# Substitutions at an antibody interface with a cupin domain

The target is a cupin domain from Actinomycetes, possibly one domain of a larger protein.

Target sequence: MVSFLGRRSVGAVVVPPAEALDYRPAEWAGALVVVEHGTLEVECANGVGARFEAGAVLTFANVRPRRLLNPGAVPLVLSMVRPTPHRR

The site combines charged strand residues (E19, E41, E43, R51 and R67) with a largely nonpolar surface formed by P17, A18, L69 and the loop from P71 to P75. H37 lies beside that loop. The binder is an antibody Fv.

Starting design: VH: EVKLLESGGGLVQPGGSQKLSCAASGFTLSDHILSWVRQAPGKGLEWIGEITFASGTTNYTPSLKDKFIISRDNAKNTLYLQMSKVRSEDTALYYCARFSSRGYAYWGQGTTLTVSS VL: DIVMTQAAFSNPVTLGTSASISCRSSKSVKDPLGYTALYWYLQKPGQSPQLLIYQLSKLGSGVPDRFSSSGSGTDFTLRISRVEAEDVGVYYCAQGLDKPFTFGGGTKLEIK

Numbering runs sequentially along each chain rather than following an antibody scheme. Binder residues are labelled heavy or light, and all others belong to the target. Every structure and binding outcome here is computed, and none has been measured.

Initially, the heavy chain covers A18, P71 and the charged residues, while light CDR1 rests on H37, V74 and P75. Each round modifies the incumbent, the best design so far, and is compared with it.

## Heavy CDR3 and the light-chain loops

Round 1 tests heavy S101G, which is expected to be a weaker binder. The serine, in CDR3, packs against P17 and E19, hydrogen bonds to E19 and makes a backbone hydrogen bond with P17. Glycine keeps only the backbone bond. The side chain therefore appears to contribute, plausibly because a small hydroxyl group suits the E19 carboxylate.

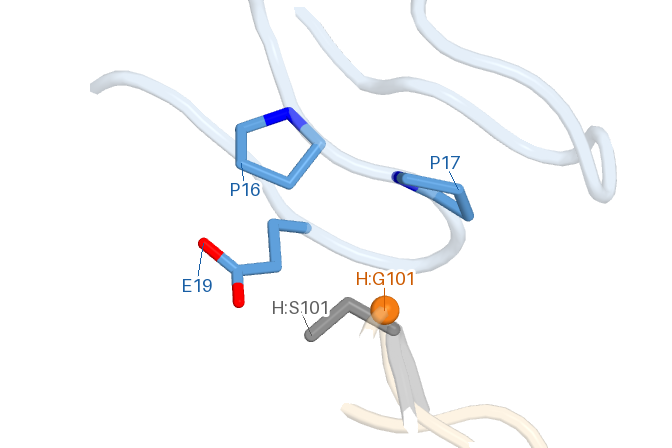
Heavy S101G beside P16, P17 and E19, with the old side chain in gray, the new one in orange and target residues in blue. Dashes in these pictures mark polar contacts in a single prediction; the text follows the consensus of the predictions, so the two can differ.

Round 2 introduces light L33I/L97R, and the result is superior by the score. In CDR1, leucine packs only on H37, whereas isoleucine also reaches P75, a suitable partner for a branched hydrocarbon. Position 97, in CDR3, merely grazes V74 as either leucine or arginine. The added packing is the visible difference, but neither substitution is tested alone. Both pass into the new incumbent.

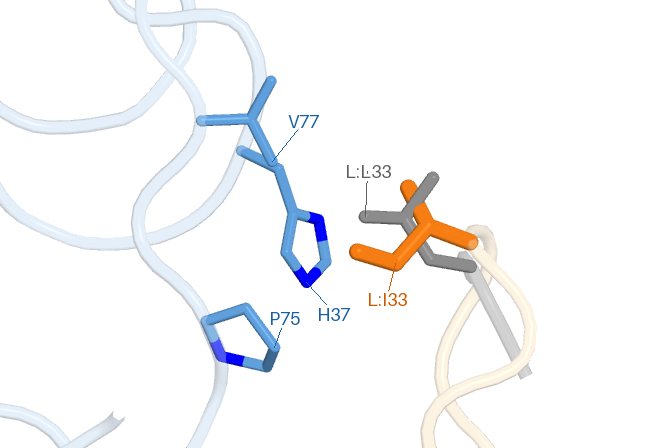
Light L33I with target residues H37, P75 and V77.

In round 3, light I33T leaves the score essentially unchanged. Threonine holds H37 but loses P75, while light D31, P32 and Y35 gain packing on V74, H37 and P17, respectively. These gains may offset the loss, or the branching near the backbone that threonine shares with isoleucine may matter more than reaching P75. Isoleucine stays.

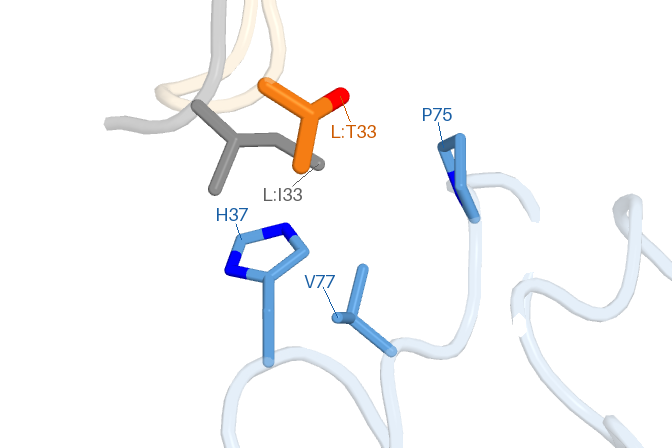
Light I33T alongside H37, P75 and V77.

Round 4 combines heavy F99M with light D31N and is expected to hurt binding greatly. The CDR3 phenylalanine lies against A18 and A73, but the flexible methionine only brushes A18. In the incumbent, light D31 packs on H37 and hydrogen bonds to it, whereas the neutral asparagine makes only glancing contact with H37, V74 and P75. New packing by heavy T52 on P71 and light Y35 on P17 does not compensate. Either the lost ring or the lost hydrogen bond could be responsible.

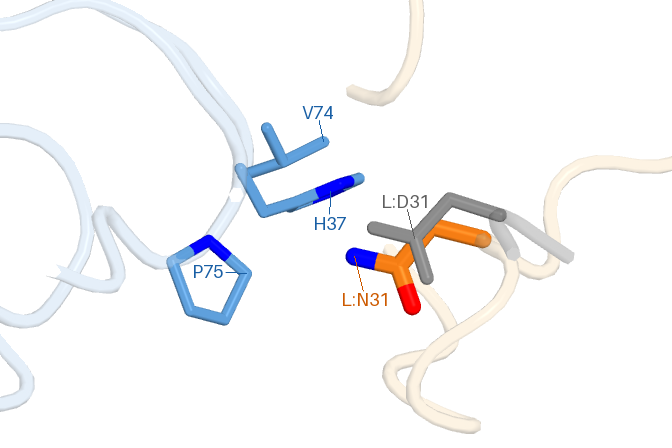
Light D31N near H37, V74 and P75.

Light Y35I/A37L, in round 5, is far inferior by the score. The model cannot place this variant on the target with confidence, so its contacts cannot be interpreted. In the incumbent, light Y35 lies across V74 and P75, and light A37 just reaches A73. Removing a broad ring while enlarging its small CDR1 neighbour may spoil the fit to this loop.

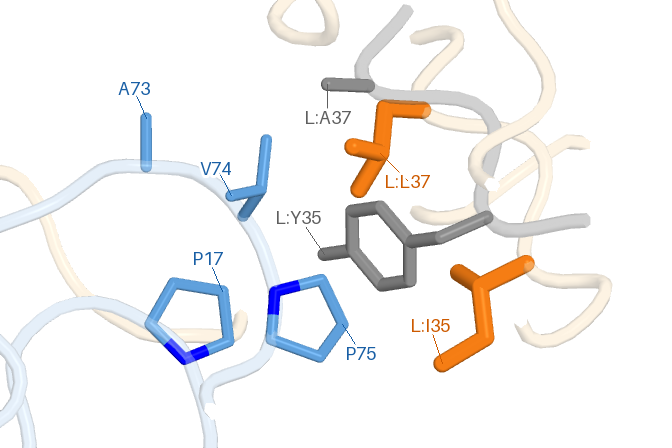
Light Y35I/A37L with P17, A73, V74 and P75.

Round 6 makes light R97Y/K99L, which is expected to be a much weaker binder. Tyrosine skims V74 just as arginine does, and leucine loses the lysine's faint contact with P71. Light P32 and Y35 gain packing on H37 and P17. These small changes do not explain so large a decline. The pair also removes two positive charges from light CDR3, though their role is not established.

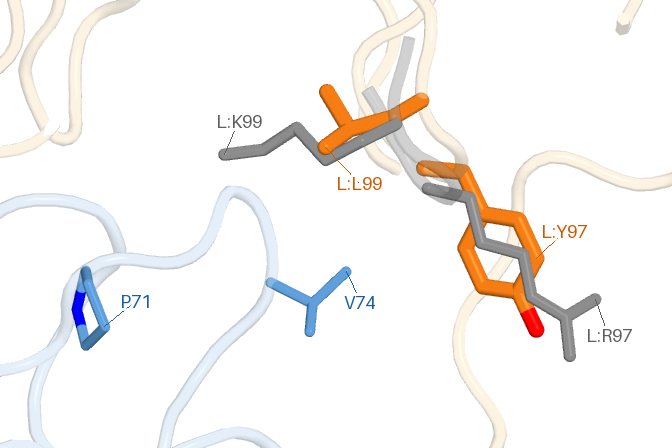
Light R97Y/K99L near P71 and V74.

## Heavy-chain hydrogen bonds and light CDR1

In round 7, heavy T57Q/S101Y is expected to hurt binding. Glutamine, in CDR2, keeps the threonine's packing on R51 and adds a hydrogen bond to it, and light P32 settles against H37. Tyrosine preserves the backbone bond with P17 and the packing on P17 and E19, but loses the hydrogen bond to E19. Glycine also lacks that bond in round 1, which suggests that the short serine places its hydroxyl particularly well. A cost from the glutamine cannot be excluded.

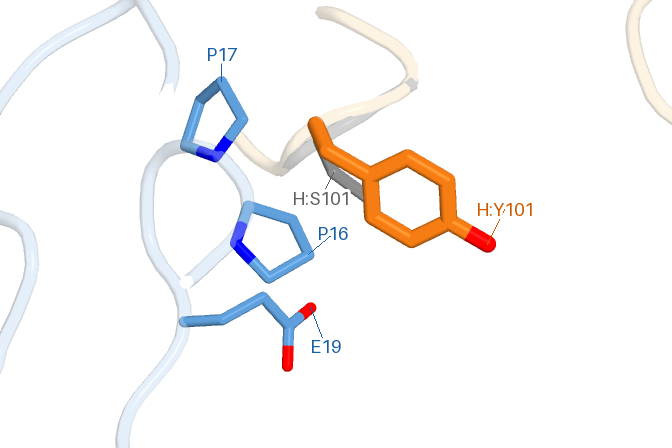
Heavy S101Y beside P16, P17 and E19.

Round 8 tests light I33W, and the score marks it as inferior. Tryptophan packs on E36, H37 and V77 and hydrogen bonds to H37, but gives up the isoleucine's contact with P75. Threonine loses P75 without penalty, so that loss alone is an unlikely cause. The bulky indole may instead be hard to accommodate, despite its wider reach.

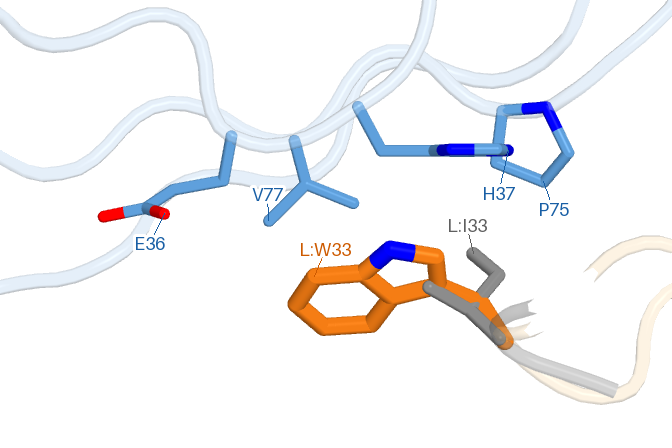
Light I33W among E36, H37, P75 and V77.

With light Y35R, round 9 yields what is expected to be a far weaker binder. Arginine finds no stable contact to replace the ring's packing on V74 and P75, and the antibody shifts on the target. The heavy chain loses the D31 salt bridge with R67, the F99 packing on A18 and the S101 backbone bond with P17. New contacts form instead, from heavy I33 to G72, heavy T52 to P71 and light I33 to V14. Because this is a single substitution, it suggests that the tyrosine helps set the whole pose, and that a flexible, charged side chain is a poor match for the nonpolar loop.

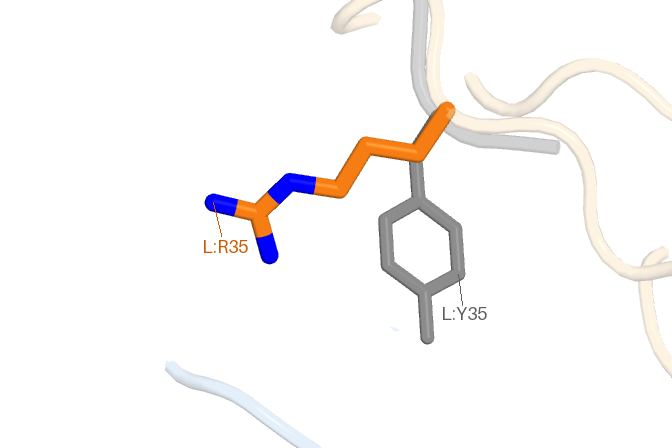
Light Y35R, with the earlier binder overlaid on the new pose and no target residue near enough to draw.

## Heavy CDR1 and CDR2, with light CDR1

Round 10 pairs heavy H32Y with light I33L and is inferior by the score. Heavy position 32, in CDR1, has no consistent target contact as either histidine or tyrosine. The restored leucine keeps H37 but loses P75, while light P32 and Y35 gain packing on H37 and P17. This agrees with a preference for isoleucine over leucine, although the tyrosine could act indirectly.

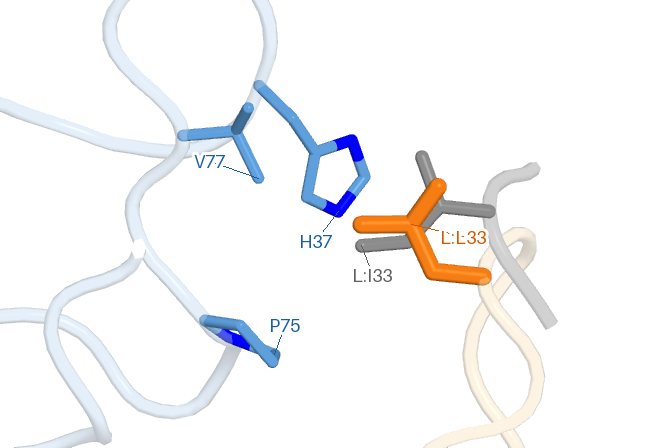
Light I33L with H37, P75 and V77.

Heavy T52F with light I33V, in round 11, is expected to hurt binding severely. No reliable pose emerges. In the incumbent, heavy T52 in CDR2 hydrogen bonds to R51, and light I33 packs on H37 and P75. Phenylalanine removes the hydroxyl and adds considerable bulk, making it the likelier cause, since light position 33 tolerates the valine-sized threonine. The two effects are not separated, however.

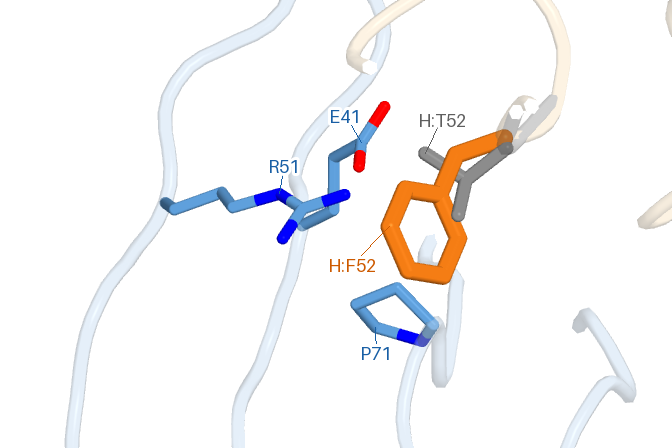
Heavy T52F near E41, R51 and P71.

Round 12 combines heavy D31Q with light I33L, giving a design expected to be a weaker binder. The CDR1 aspartate forms a salt bridge with R67, which the uncharged glutamine only grazes. Leucine again retains H37 without P75, and packing appears between heavy T52 and P71 and between light P32 and H37. Losing the charge pair is a plausible cost, but the leucine may contribute too.

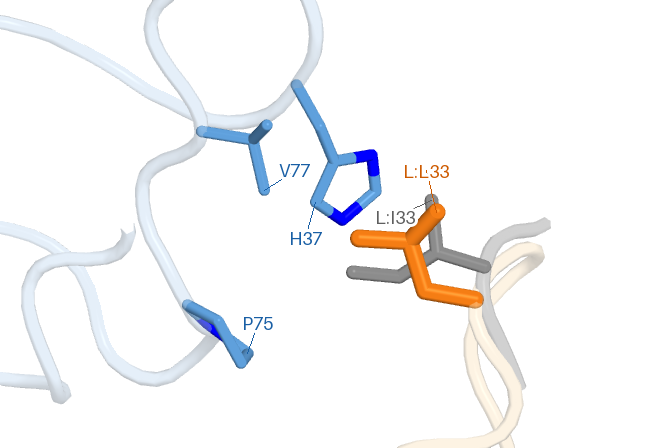
Light I33L beside H37, P75 and V77.

In round 13, heavy I33N with light Y35I proves far inferior by the score. Heavy I33, in CDR1, packs on A18 and P71, and asparagine trades this for a hydrogen bond to the P71 backbone. The isoleucine at light position 35 loses V74 and scarcely reaches P75. The heavy D31 salt bridge also disappears, as do the heavy S101 backbone bond with P17 and its packing on E19. Gains at heavy T52, heavy T57 and light P32 do not make up the difference. Both substitutions reduce nonpolar coverage, and the wider disruption resembles that of round 9.

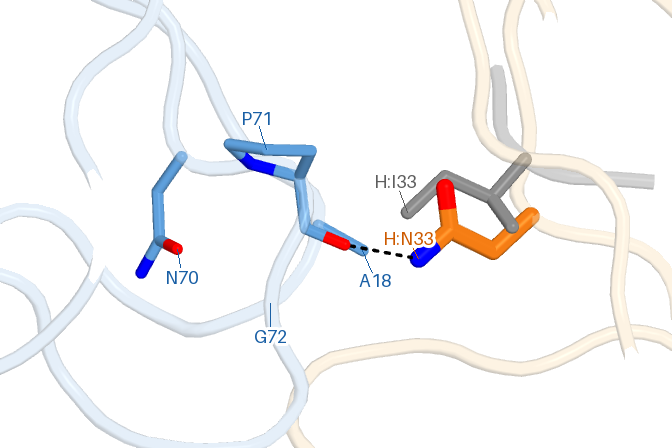
Heavy I33N with A18, N70, P71 and G72.

Round 14 introduces heavy D31G/T52L, which is expected to hurt binding substantially. Glycine cannot form the salt bridge with R67. Leucine packs on P71 instead of hydrogen bonding to R51, and heavy T57 loses its hold on R51 as well. Both target arginines thus lose their polar partners, which probably outweighs the added hydrophobic contact.

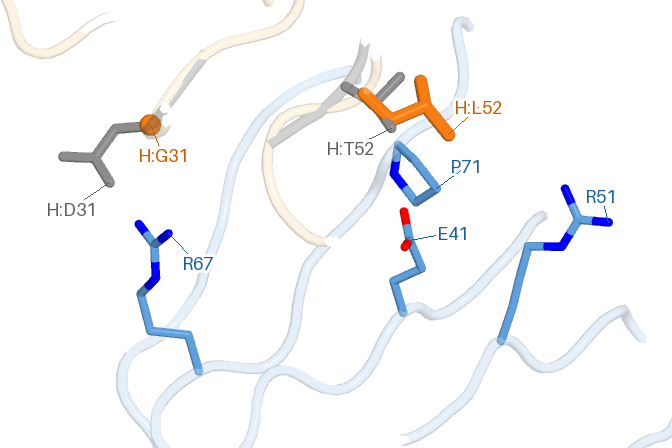
Heavy D31G/T52L among E41, R51, R67 and P71.

## The margins of the interface

Heavy S100T, in round 15, is superior by the score. Serine and threonine alike make only marginal contact with P17 and A18, so the contacts do not account for the gain. The extra methyl group might steady CDR3 between heavy F99 and S101, but this is conjecture. The substitution joins the incumbent.

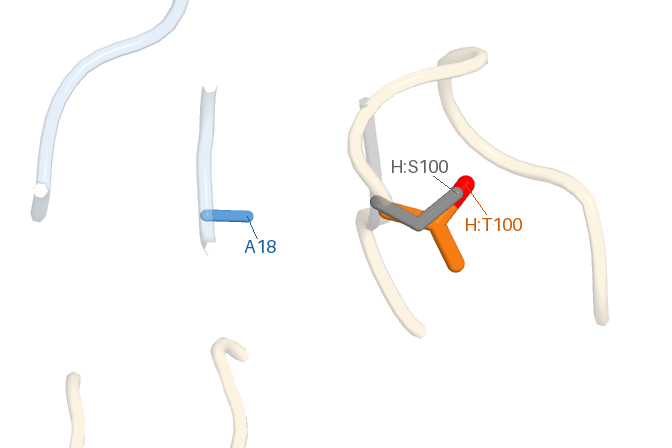
Heavy S100T next to A18.

Round 16 combines heavy A54K with light P32S and is expected to help binding. In the incumbent, the CDR2 alanine only skims E43 and G47. The longer lysine packs on E43, whose charge is complementary, although no salt bridge is seen and the like-charged R67 is close. In light CDR1, serine turns the proline's slight contact with H37 into a hydrogen bond. Either change could supply the benefit, and both are kept.

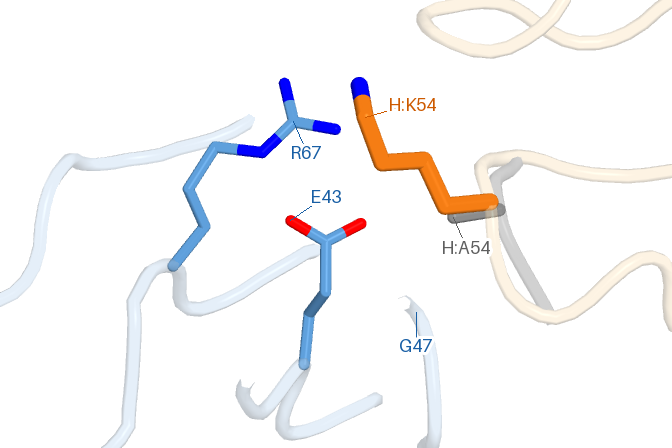
Heavy A54K with E43, G47 and R67.

## The resulting complex

The best design overall is that of round 16, carrying heavy A54K/S100T and light P32S/L33I/L97R. It is far superior to the starting design by the score, and its interface is predicted with confidence.

Final design: VH: EVKLLESGGGLVQPGGSQKLSCAASGFTLSDHILSWVRQAPGKGLEWIGEITFKSGTTNYTPSLKDKFIISRDNAKNTLYLQMSKVRSEDTALYYCARFTSRGYAYWGQGTTLTVSS VL: DIVMTQAAFSNPVTLGTSASISCRSSKSVKDSIGYTALYWYLQKPGQSPQLLIYQLSKLGSGVPDRFSSSGSGTDFTLRISRVEAEDVGVYYCAQGRDKPFTFGGGTKLEIK

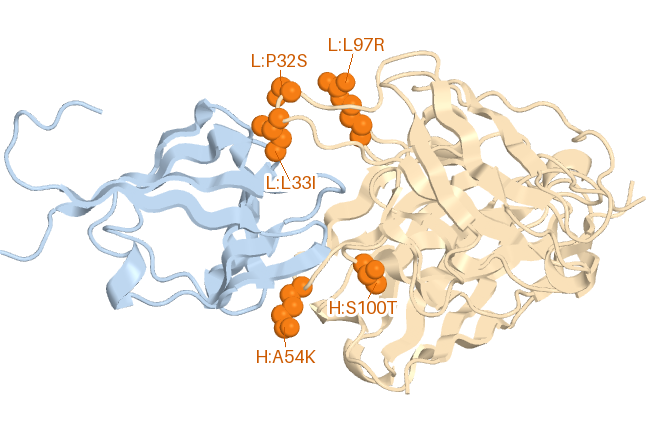
The whole final complex, with the target in pale blue, the binder in pale orange and side chains that differ from the start as orange spheres.

## What the target favors in a binder

The predictions favor aromatic and aliphatic coverage of the nonpolar surface. The clearest case is light Y35 on V74 and P75, since every variant replacing it fares far worse. Heavy I33 on A18 and P71 and heavy F99 on A73 are supported only by paired substitutions. Heavy F53 packs on A18, L69, N70 and P71, but is never varied.

Around this surface, the predictions favor short polar partners: an acid at heavy 31 for R67, and small hydroxyl side chains at heavy 52 for R51 and heavy 101 for E19. Heavy S55, also untested, bonds to E41 and the G47 backbone. H37 takes hydrogen bonds from light D31 and S32, with a compact, branched isoleucine or threonine at light 33. The preferred design also has threonine at heavy 100, lysine at heavy 54 against E43, and basic residues at light 97 and 99, the latter hydrogen bonding to the P71 backbone.

The predictions argue against arginine at light 35, tryptophan at light 33, glycine at heavy 101 and, less directly, large hydrophobic groups at heavy 52. An added contact does not ensure improvement, particularly when an existing ring contact, salt bridge or hydrogen bond is lost with it.